Engineer: The target is the DUF1795 domain-containing protein from a Spirochaetaceae bacterium.
Target sequence: MSRLPEHIHWFSWNTRISLELPIGFEEEQEDAESATAIYADDPDDDGNPIARVMARTVALPTGAPDDSFRRLAHEAASMDGHTVIASHELEIDGMPAVRQLLRQYYEESEVIRHETYAQAANLVFTIIALTSADRQDDYLSAFDHAADTARFILLP
Starting minibinder, the first incumbent: KKLKKEDIIKYLIYSLFVFIKFMVNLYDDINDDGDDDDDDEEKEEYLIDLNKLIKFIIKWLKKN

Here is the predicted structure of the unmutated complex.
Amino acid sequence: MSRLPEHIHWFSWNTRISLELPIGFEEEQEDAESATAIYADDPDDDGNPIARVMARTVALPTGAPDDSFRRLAHEAASMDGHTVIASHELEIDGMPAVRQLLRQYYEESEVIRHETYAQAANLVFTIIALTSADRQDDYLSAFDHAADTARFILLP
Amino acid sequence: KKLKKEDIIKYLIYSLFVFIKFMVNLYDDINDDGDDDDDDEEKEEYLIDLNKLIKFIIKWLKKN
């Protein structure tokens, strides 16, 4: 008996990022000092990992350019073993952002990476989602939804 | 082939190393006058932030 996917709202004061993820995702790790939260969905009973979403907020130093989010996205896309499938700019929660879809090969394993980088002043909000390439059809729309529903809390 | 848990952690850690590389390059660009000793206080704060990230990576690796 299967049920239609539903989404749950996740939020962390450590990251100041809220987003919606399908039922099945659980919080795997949260760290206040690095402003990082990781959510996991491992639906198979054999314990193999299937999908992860990492939300992380970065404070940039004084003097950092207002296009730092683009530079970060470009650096990520340029790593060895990465291939850019798609990349575009958009607005998320009123902030300029880059969304990119990357393929990564390592030791004959292949993952799909869904990465979103948004910026307001000296803050860069990152949402990095990944799944095994053979499961991308199960997760890519969920990753789009998580990024599209993202909201960022700007506190002084 | 199915991913092992340590493999997916490595893939996420790559994102954190990309960030570290980015921050090092950004710091170098801000200090482009070629004299690093005038900005020791900003450099120290920056290294503290990187150290916090490295501590998280180590903690996460030990947990898994």
Structures and outcomes here are all computed, not measured: binding is predicted from a model's interface score. What does the mutant L12R/F19L do, with both changes in helix 1?

Analyst: It underperforms the incumbent in silico. The binder's Leu12 sits against the target's Ile38, Arg52, Met54 and Leu130. Arg12 gains a salt bridge with the target's Glu30 but keeps only Ile38 and Met54 from that set. Leu19 holds on to the target's Val58, loses Arg56 and picks up Leu72. A likely reason is that a charge suits this mostly nonpolar patch poorly, though the two changes are not separated.

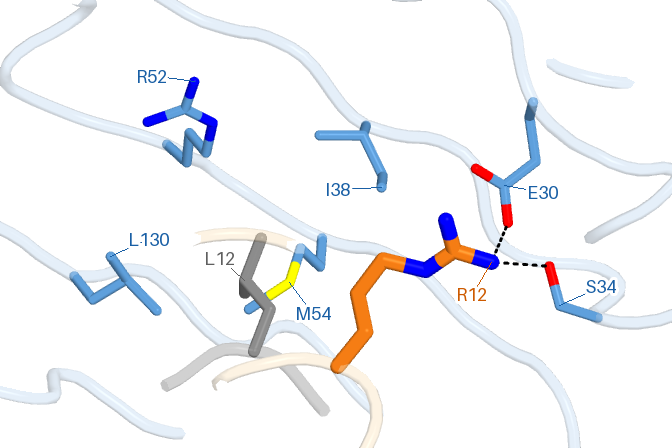
Close-up of L12R, with the old side chain in gray, the new one in orange and the target's Glu30, Ser34, Ile38, Arg52, Met54 and Leu130 in blue. Only one of the repeated predictions is pictured each time, with dashes for its possible hydrogen bonds; some don't hold up in repeat predictions, and the text doesn't count them.

Engineer: The incumbent stands, then. Next is K5R/F19L/F56L, where position 56 is in helix 2.

Analyst: This one matches the incumbent. Lys5 rests on the target's Pro49; Arg5 instead forms a salt bridge with Glu28, while lying close to the like-charged Arg52. Leu19 keeps Arg56 and Val58 and adds Leu72. Phe56 touches the target's Gln29, Asp31, Ser34, Thr36 and Ile38, and Leu56 retains the middle three. The binder's Lys63 also loses its hydrogen bonds to Gln29 and the Glu28 backbone. Gains and losses may simply offset each other.

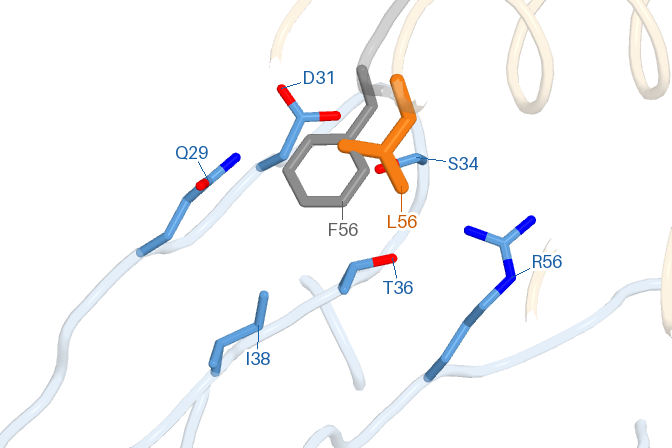
Close-up of F56L with the target's Gln29, Asp31, Ser34, Thr36, Ile38 and Arg56.

Engineer: Still on the starting design, how does L12H/I30L fare? Both positions are in helix 1.

Analyst: It underperforms in silico. In the incumbent, Leu12 has the nonpolar contacts already described, and Ile30 lies against the target's Pro61, Gly63 and Ala64. The mutant's pose is too uncertain to say what His12 or Leu30 touches. Histidine's polarity is a plausible handicap among Ile38, Met54 and Leu130, but Leu30 could also contribute.

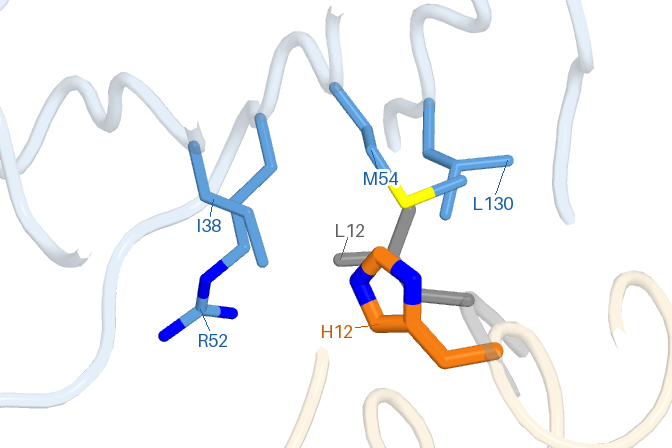
Close-up of L12H with the target's Ile38, Arg52, Met54 and Leu130.

Engineer: And K10R/L12M, again in helix 1 of the same incumbent?

Analyst: No real difference: the mutant matches the incumbent. Neither Lys10 nor Arg10 has a steady contact with the target. Met12 gives up Ile38 but stays against Arg52, Met54 and Leu130. Methionine is nonpolar and close to leucine in size, which probably explains why it is tolerated here.

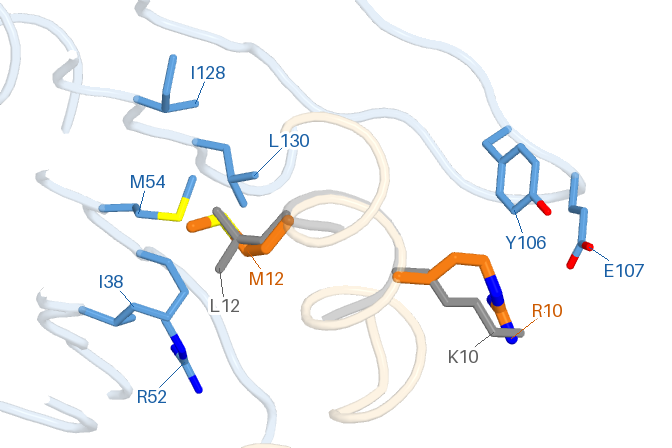
Close-up of L12M and K10R with the target's Ile38, Arg52, Met54, Tyr106, Glu107, Ile128 and Leu130.

Engineer: Now L3S/K4I/L16V, two changes in the N-terminal loop and one in helix 1.

Analyst: The incumbent outperforms it. Leu3 covers the target's Val111 and Ser132, whereas Ser3 finds no steady partner. Ile4 does gain Ser109 and Ser132, where Lys4 only grazes Pro49. Leu16 touches the target's Met54; Val16 does not. Nearby, the binder's Lys5 trades Pro49 for salt bridges with Asp44 and Asp46, and Ile8 loses Pro49 and Ala51. Smaller side chains at 3 and 16 probably leave contacts unfilled, but the trio cannot be untangled.

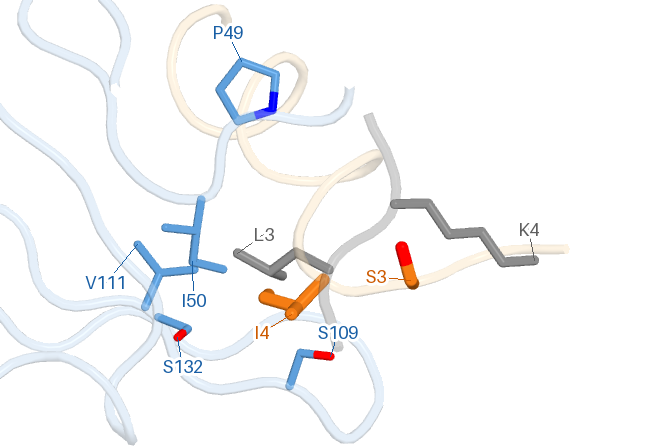
Close-up of L3S and K4I with the target's Pro49, Ile50, Ser109, Val111 and Ser132.

Engineer: What about F22L/K52F, one change in each helix?

Analyst: It underperforms by a wide margin in silico. The incumbent's Phe22 sits against the target's Ser68, Arg71 and Leu72, and its Lys52 lies beside Glu33. The new contacts cannot be read with confidence. One possible reason is that leucine fills less of the space phenylalanine occupies, though losing the positive charge near Glu33 may matter too.

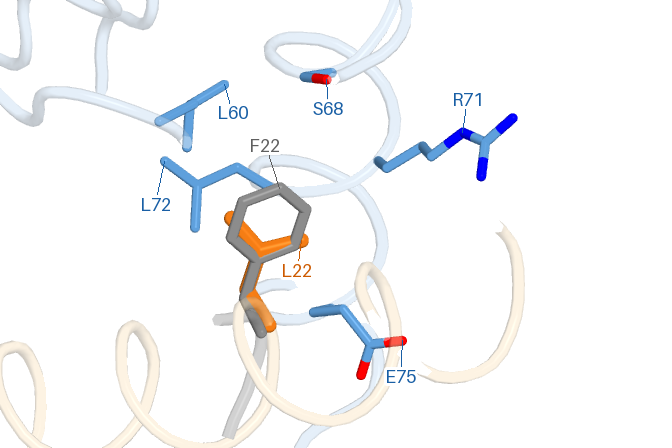
Close-up of F22L with the target's Leu60, Ser68, Arg71, Leu72 and Glu75.

Engineer: Then L16A/L53R, also one per helix.

Analyst: This mutant underperforms as well. Leu16 contacts the target's Met54, and Leu53 contacts its Arg56. Again the modelled pose is too unsure to list replacements. Arg53 would bring a positive charge towards Arg56, a plausible source of repulsion, while Ala16 offers much less nonpolar surface. Either could be responsible.

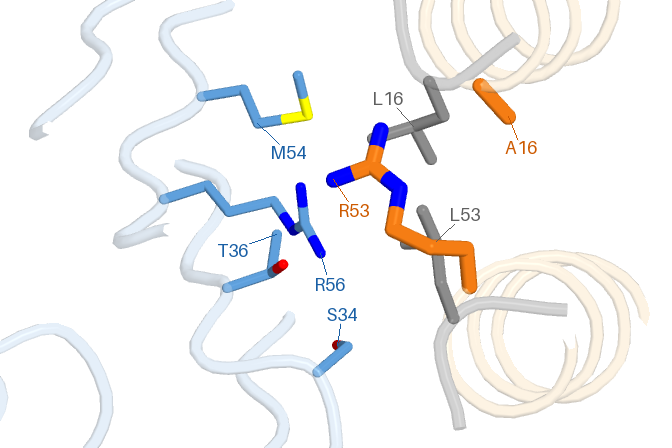
Close-up of L53R and L16A with the target's Ser34, Thr36, Met54 and Arg56.

Engineer: K1Y/Y11A/F19Y changes the first loop residue and two in helix 1. Where does it land?

Analyst: Level with the incumbent. Tyr11 touches the target's Gln104, Tyr106, Ser109 and Val111, and its side chain hydrogen-bonds to the Tyr106 backbone. Ala11 loses all of that, keeping only its own backbone's hydrogen bond to Arg113. Tyr19 keeps Val58 but not Arg56. In return, Tyr1 settles on Glu108 and Ser109, and the binder's Asp29 forms a salt bridge with Arg71. Those gains may make up for the losses.

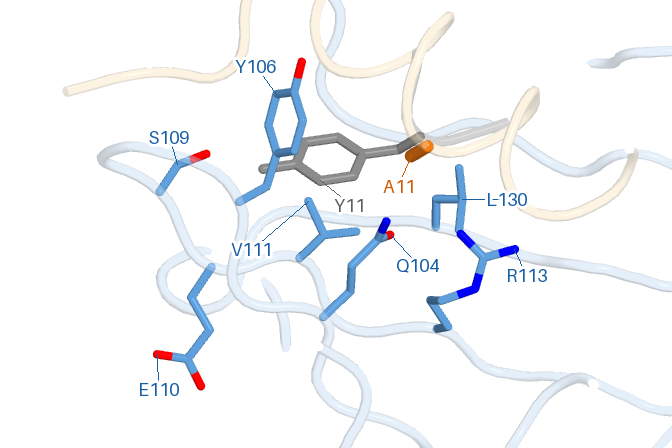
Close-up of Y11A with the target's Gln104, Tyr106, Ser109, Glu110, Val111, Arg113 and Leu130.

Engineer: Back to position 12, with L12F/F19L on the unchanged incumbent.

Analyst: It underperforms in silico. No trustworthy contacts emerge for Phe12 or Leu19. Phe12 is nonpolar like the leucine it replaces, so its larger size may be the problem beside Ile38, Arg52, Met54 and Leu130. Leu19 also appears in a mutant that holds level, but that does not clear it here.

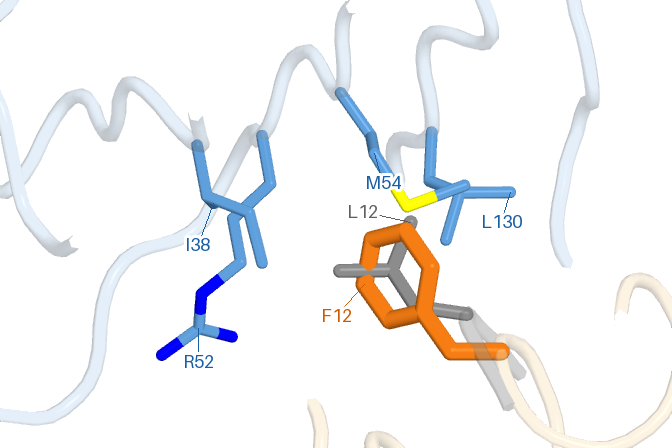
Close-up of L12F with the target's Ile38, Arg52, Met54 and Leu130.

Engineer: Y11N/S15K, both in helix 1?

Analyst: The incumbent outperforms this mutant. Asn11 hydrogen-bonds to the target's Gln104 and Arg113 but loses Tyr11's contacts with Tyr106, Ser109 and Val111. Ser15 hydrogen-bonds to Arg113 and touches Ile128. Lys15 keeps Ile128 and gains a salt bridge with Glu115, yet puts a like charge near Arg113. That repulsion is a reasonable suspect, with Asn11 a possible contributor.

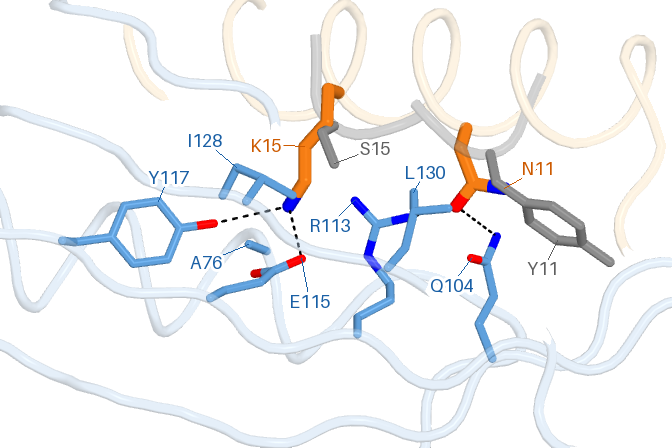
Close-up of Y11N and S15K with the target's Ala76, Gln104, Arg113, Glu115, Tyr117, Ile128 and Leu130.

Engineer: Two helix 2 changes next: L53I/K63V.

Analyst: Nothing separates it from the incumbent. Ile53 stays on the target's Arg56, as expected for a nonpolar side chain of the same size. Val63 only grazes Gln29, losing Lys63's hydrogen bonds to Gln29 and the Glu28 backbone. Elsewhere, the binder's Asp29 gains a salt bridge with Arg71, and Lys59 a hydrogen bond to the Glu30 backbone.

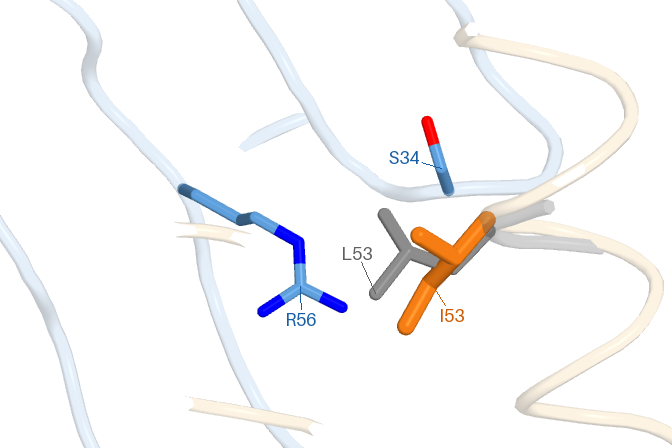
Close-up of L53I with the target's Ser34 and Arg56.

Engineer: And with both helix 1 phenylalanines replaced, F19L/F22L?

Analyst: It underperforms in silico. The incumbent's Phe19 covers the target's Arg56 and Val58, and Phe22 covers Ser68, Arg71 and Leu72. The replacements have no reliable modelled contacts. Losing two large aromatic side chains together probably leaves this side of helix 1 underfilled, but their shares are unknown.

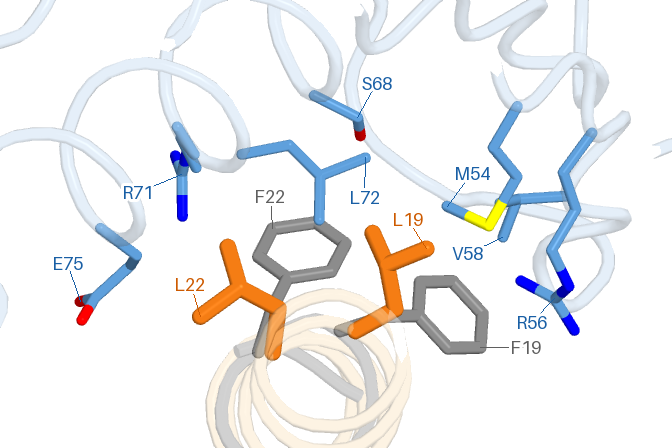
Close-up of F22L and F19L with the target's Met54, Arg56, Val58, Ser68, Arg71, Leu72 and Glu75.

Engineer: How about Y14P/F19Y, also in helix 1?

Analyst: This mutant underperforms. Tyr14 has only marginal contact with the target's Gln104 and Tyr106, and Pro14 has no more with Met79 and Gln104. Tyr19 now only grazes Arg56 and Val58. The binder's Lys5 and Ile8 both lose Pro49. Proline generally disrupts helices, so Pro14 is the likelier culprit, although Tyr19 is not ruled out.

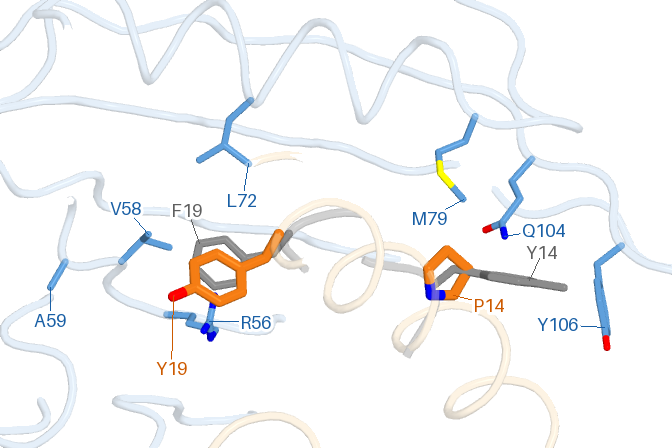
Close-up of F19Y and Y14P with the target's Arg56, Val58, Ala59, Leu72, Met79, Gln104 and Tyr106.

Engineer: So the starting design is still the base. Y14Q/F56K puts one polar change in each helix.

Analyst: It outperforms the incumbent in silico, so both changes are carried forward. Gln14 hydrogen-bonds to the target's Gln104. Lys56 gives up Ser34, Thr36 and Ile38 but keeps Gln29 and forms a salt bridge with Asp31, which the binder's Lys59 releases. Tyr11 also gains a hydrogen bond to Ser109. Polar partners for polar target residues may account for the gain, without showing which change matters more.

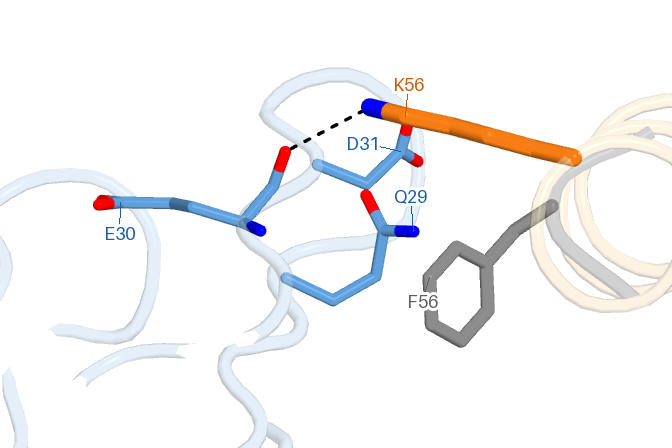
Close-up of F56K, with the old binder laid onto the new pose, and the target's Gln29, Glu30 and Asp31.

Engineer: On that new incumbent, K4E/V18F/D49I changes the loop, helix 1 and helix 2.

Analyst: It outperforms the incumbent, and all three changes stay. Val18 touches the target's Glu75, Ala76 and Met79; Phe18 keeps these and adds Leu72. Ile49 rests on Glu33 and Ser34, which Asp49 merely grazes. Glu4 has only slight contact with Asn48. On the debit side, the binder's Lys21 loses its salt bridge with Glu75. The larger nonpolar side chain at 18 probably helps, but it is not isolated from the others.

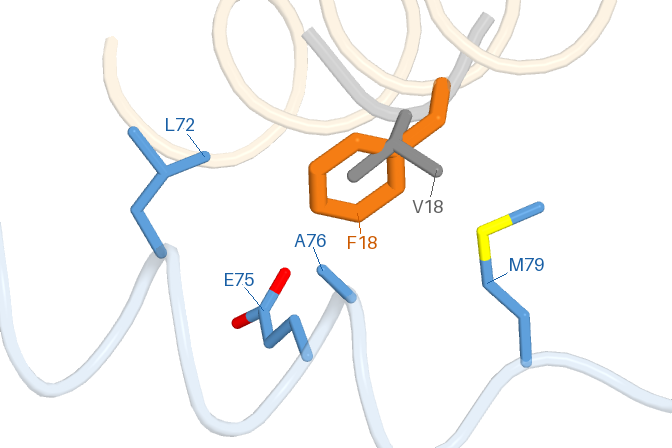
Close-up of V18F with the target's Leu72, Glu75, Ala76 and Met79.

Engineer: With those in place, what does Y11I/I30V do in helix 1?

Analyst: It outperforms in silico and becomes the incumbent. The contacts at the changed positions don't explain why. Ile11 keeps Tyr106 but loses Tyr11's contacts with Gln104 and Val111 and its hydrogen bonds to Tyr106, Ser109 and Arg113. Val30 keeps Pro61, Gly63 and Ala64. Elsewhere, the binder's Asp7 reaches Tyr106, Leu16 adds Arg56 and Leu26 regains Ala64, but whether these outweigh the losses is unclear.

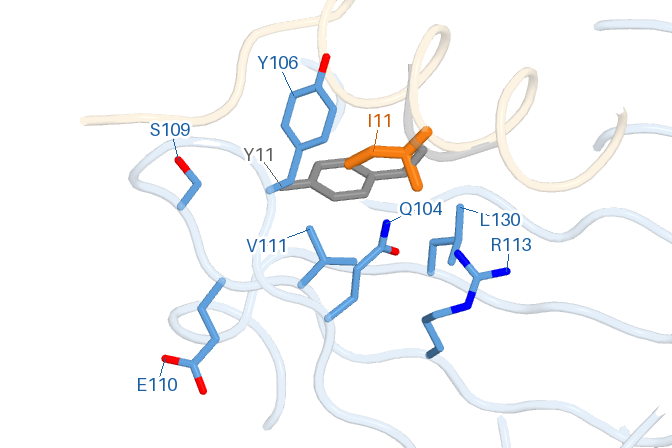
Close-up of Y11I with the target's Gln104, Tyr106, Ser109, Glu110, Val111, Arg113 and Leu130.

Engineer: From there, I11L/F19L/L50H, with position 50 in helix 2?

Analyst: It underperforms the incumbent. Leu11 keeps Tyr106 and adds Val111, and His50 touches Ser34 and hydrogen-bonds to Arg56. Phe19, however, now covers the target's Arg56, Val58, Leu72, Thr126 and Ile128, and Leu19 keeps only Arg56 and Leu72. That lost nonpolar contact is the likeliest reason, though the changes come together.

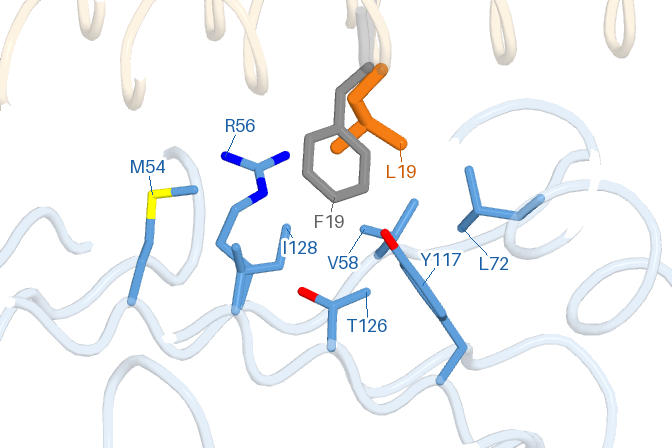
Close-up of F19L with the target's Met54, Arg56, Val58, Leu72, Tyr117, Thr126 and Ile128.

Engineer: Which design finishes as the overall best?

Analyst: The incumbent carrying Y14Q/F56K, K4E/V18F/D49I and Y11I/I30V. It outperforms the starting design by a wide margin in silico.
Final design: KKLEKEDIIKILIQSLFFFIKFMVNLYDDVNDDGDDDDDDEEKEEYLIILNKLIKKIIKWLKKN

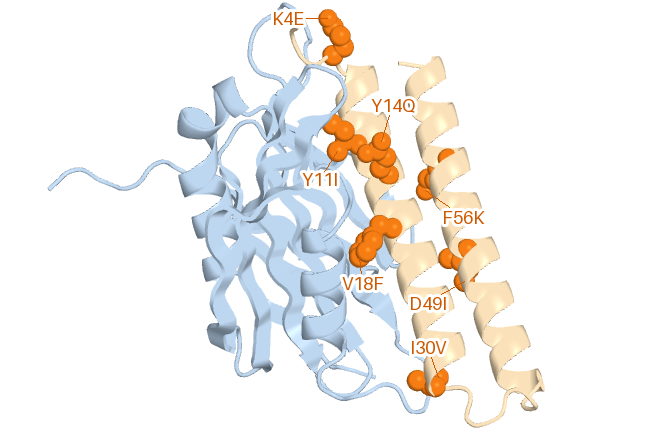
The whole final complex, with the target in pale blue, the binder in pale orange and the side chains that differ from the start as orange spheres.

Engineer: What, then, does this target want from a binder?

Analyst: The predictions favor a largely nonpolar helix 1 with polar contacts around it. Position 12 wants leucine or methionine against Ile38, Met54 and Leu130; arginine, histidine and phenylalanine all appear in underperforming mutants. Phenylalanine looks best at 18, 19 and 22, facing the region around Val58, Leu72 and Met79. Leucine at 22 underperforms in both combinations tried; at 19, leucine or tyrosine sometimes holds level. Leu26 and a branched nonpolar residue at 30 suit Pro61 and Ala64.

Polar side chains pay off where they have partners: Gln14 with Gln104, and Lys56 with Asp31. In helix 2, Ile49 fits beside Glu33 and Ser34, while 53 accepts leucine or isoleucine. Position 11 is less clear, since alanine holds level and isoleucine is part of a gain.

What to avoid, with the doubt that combined changes leave, is added positive charge near Arg56 or Arg113, proline within helix 1, and smaller side chains at 3 and 16.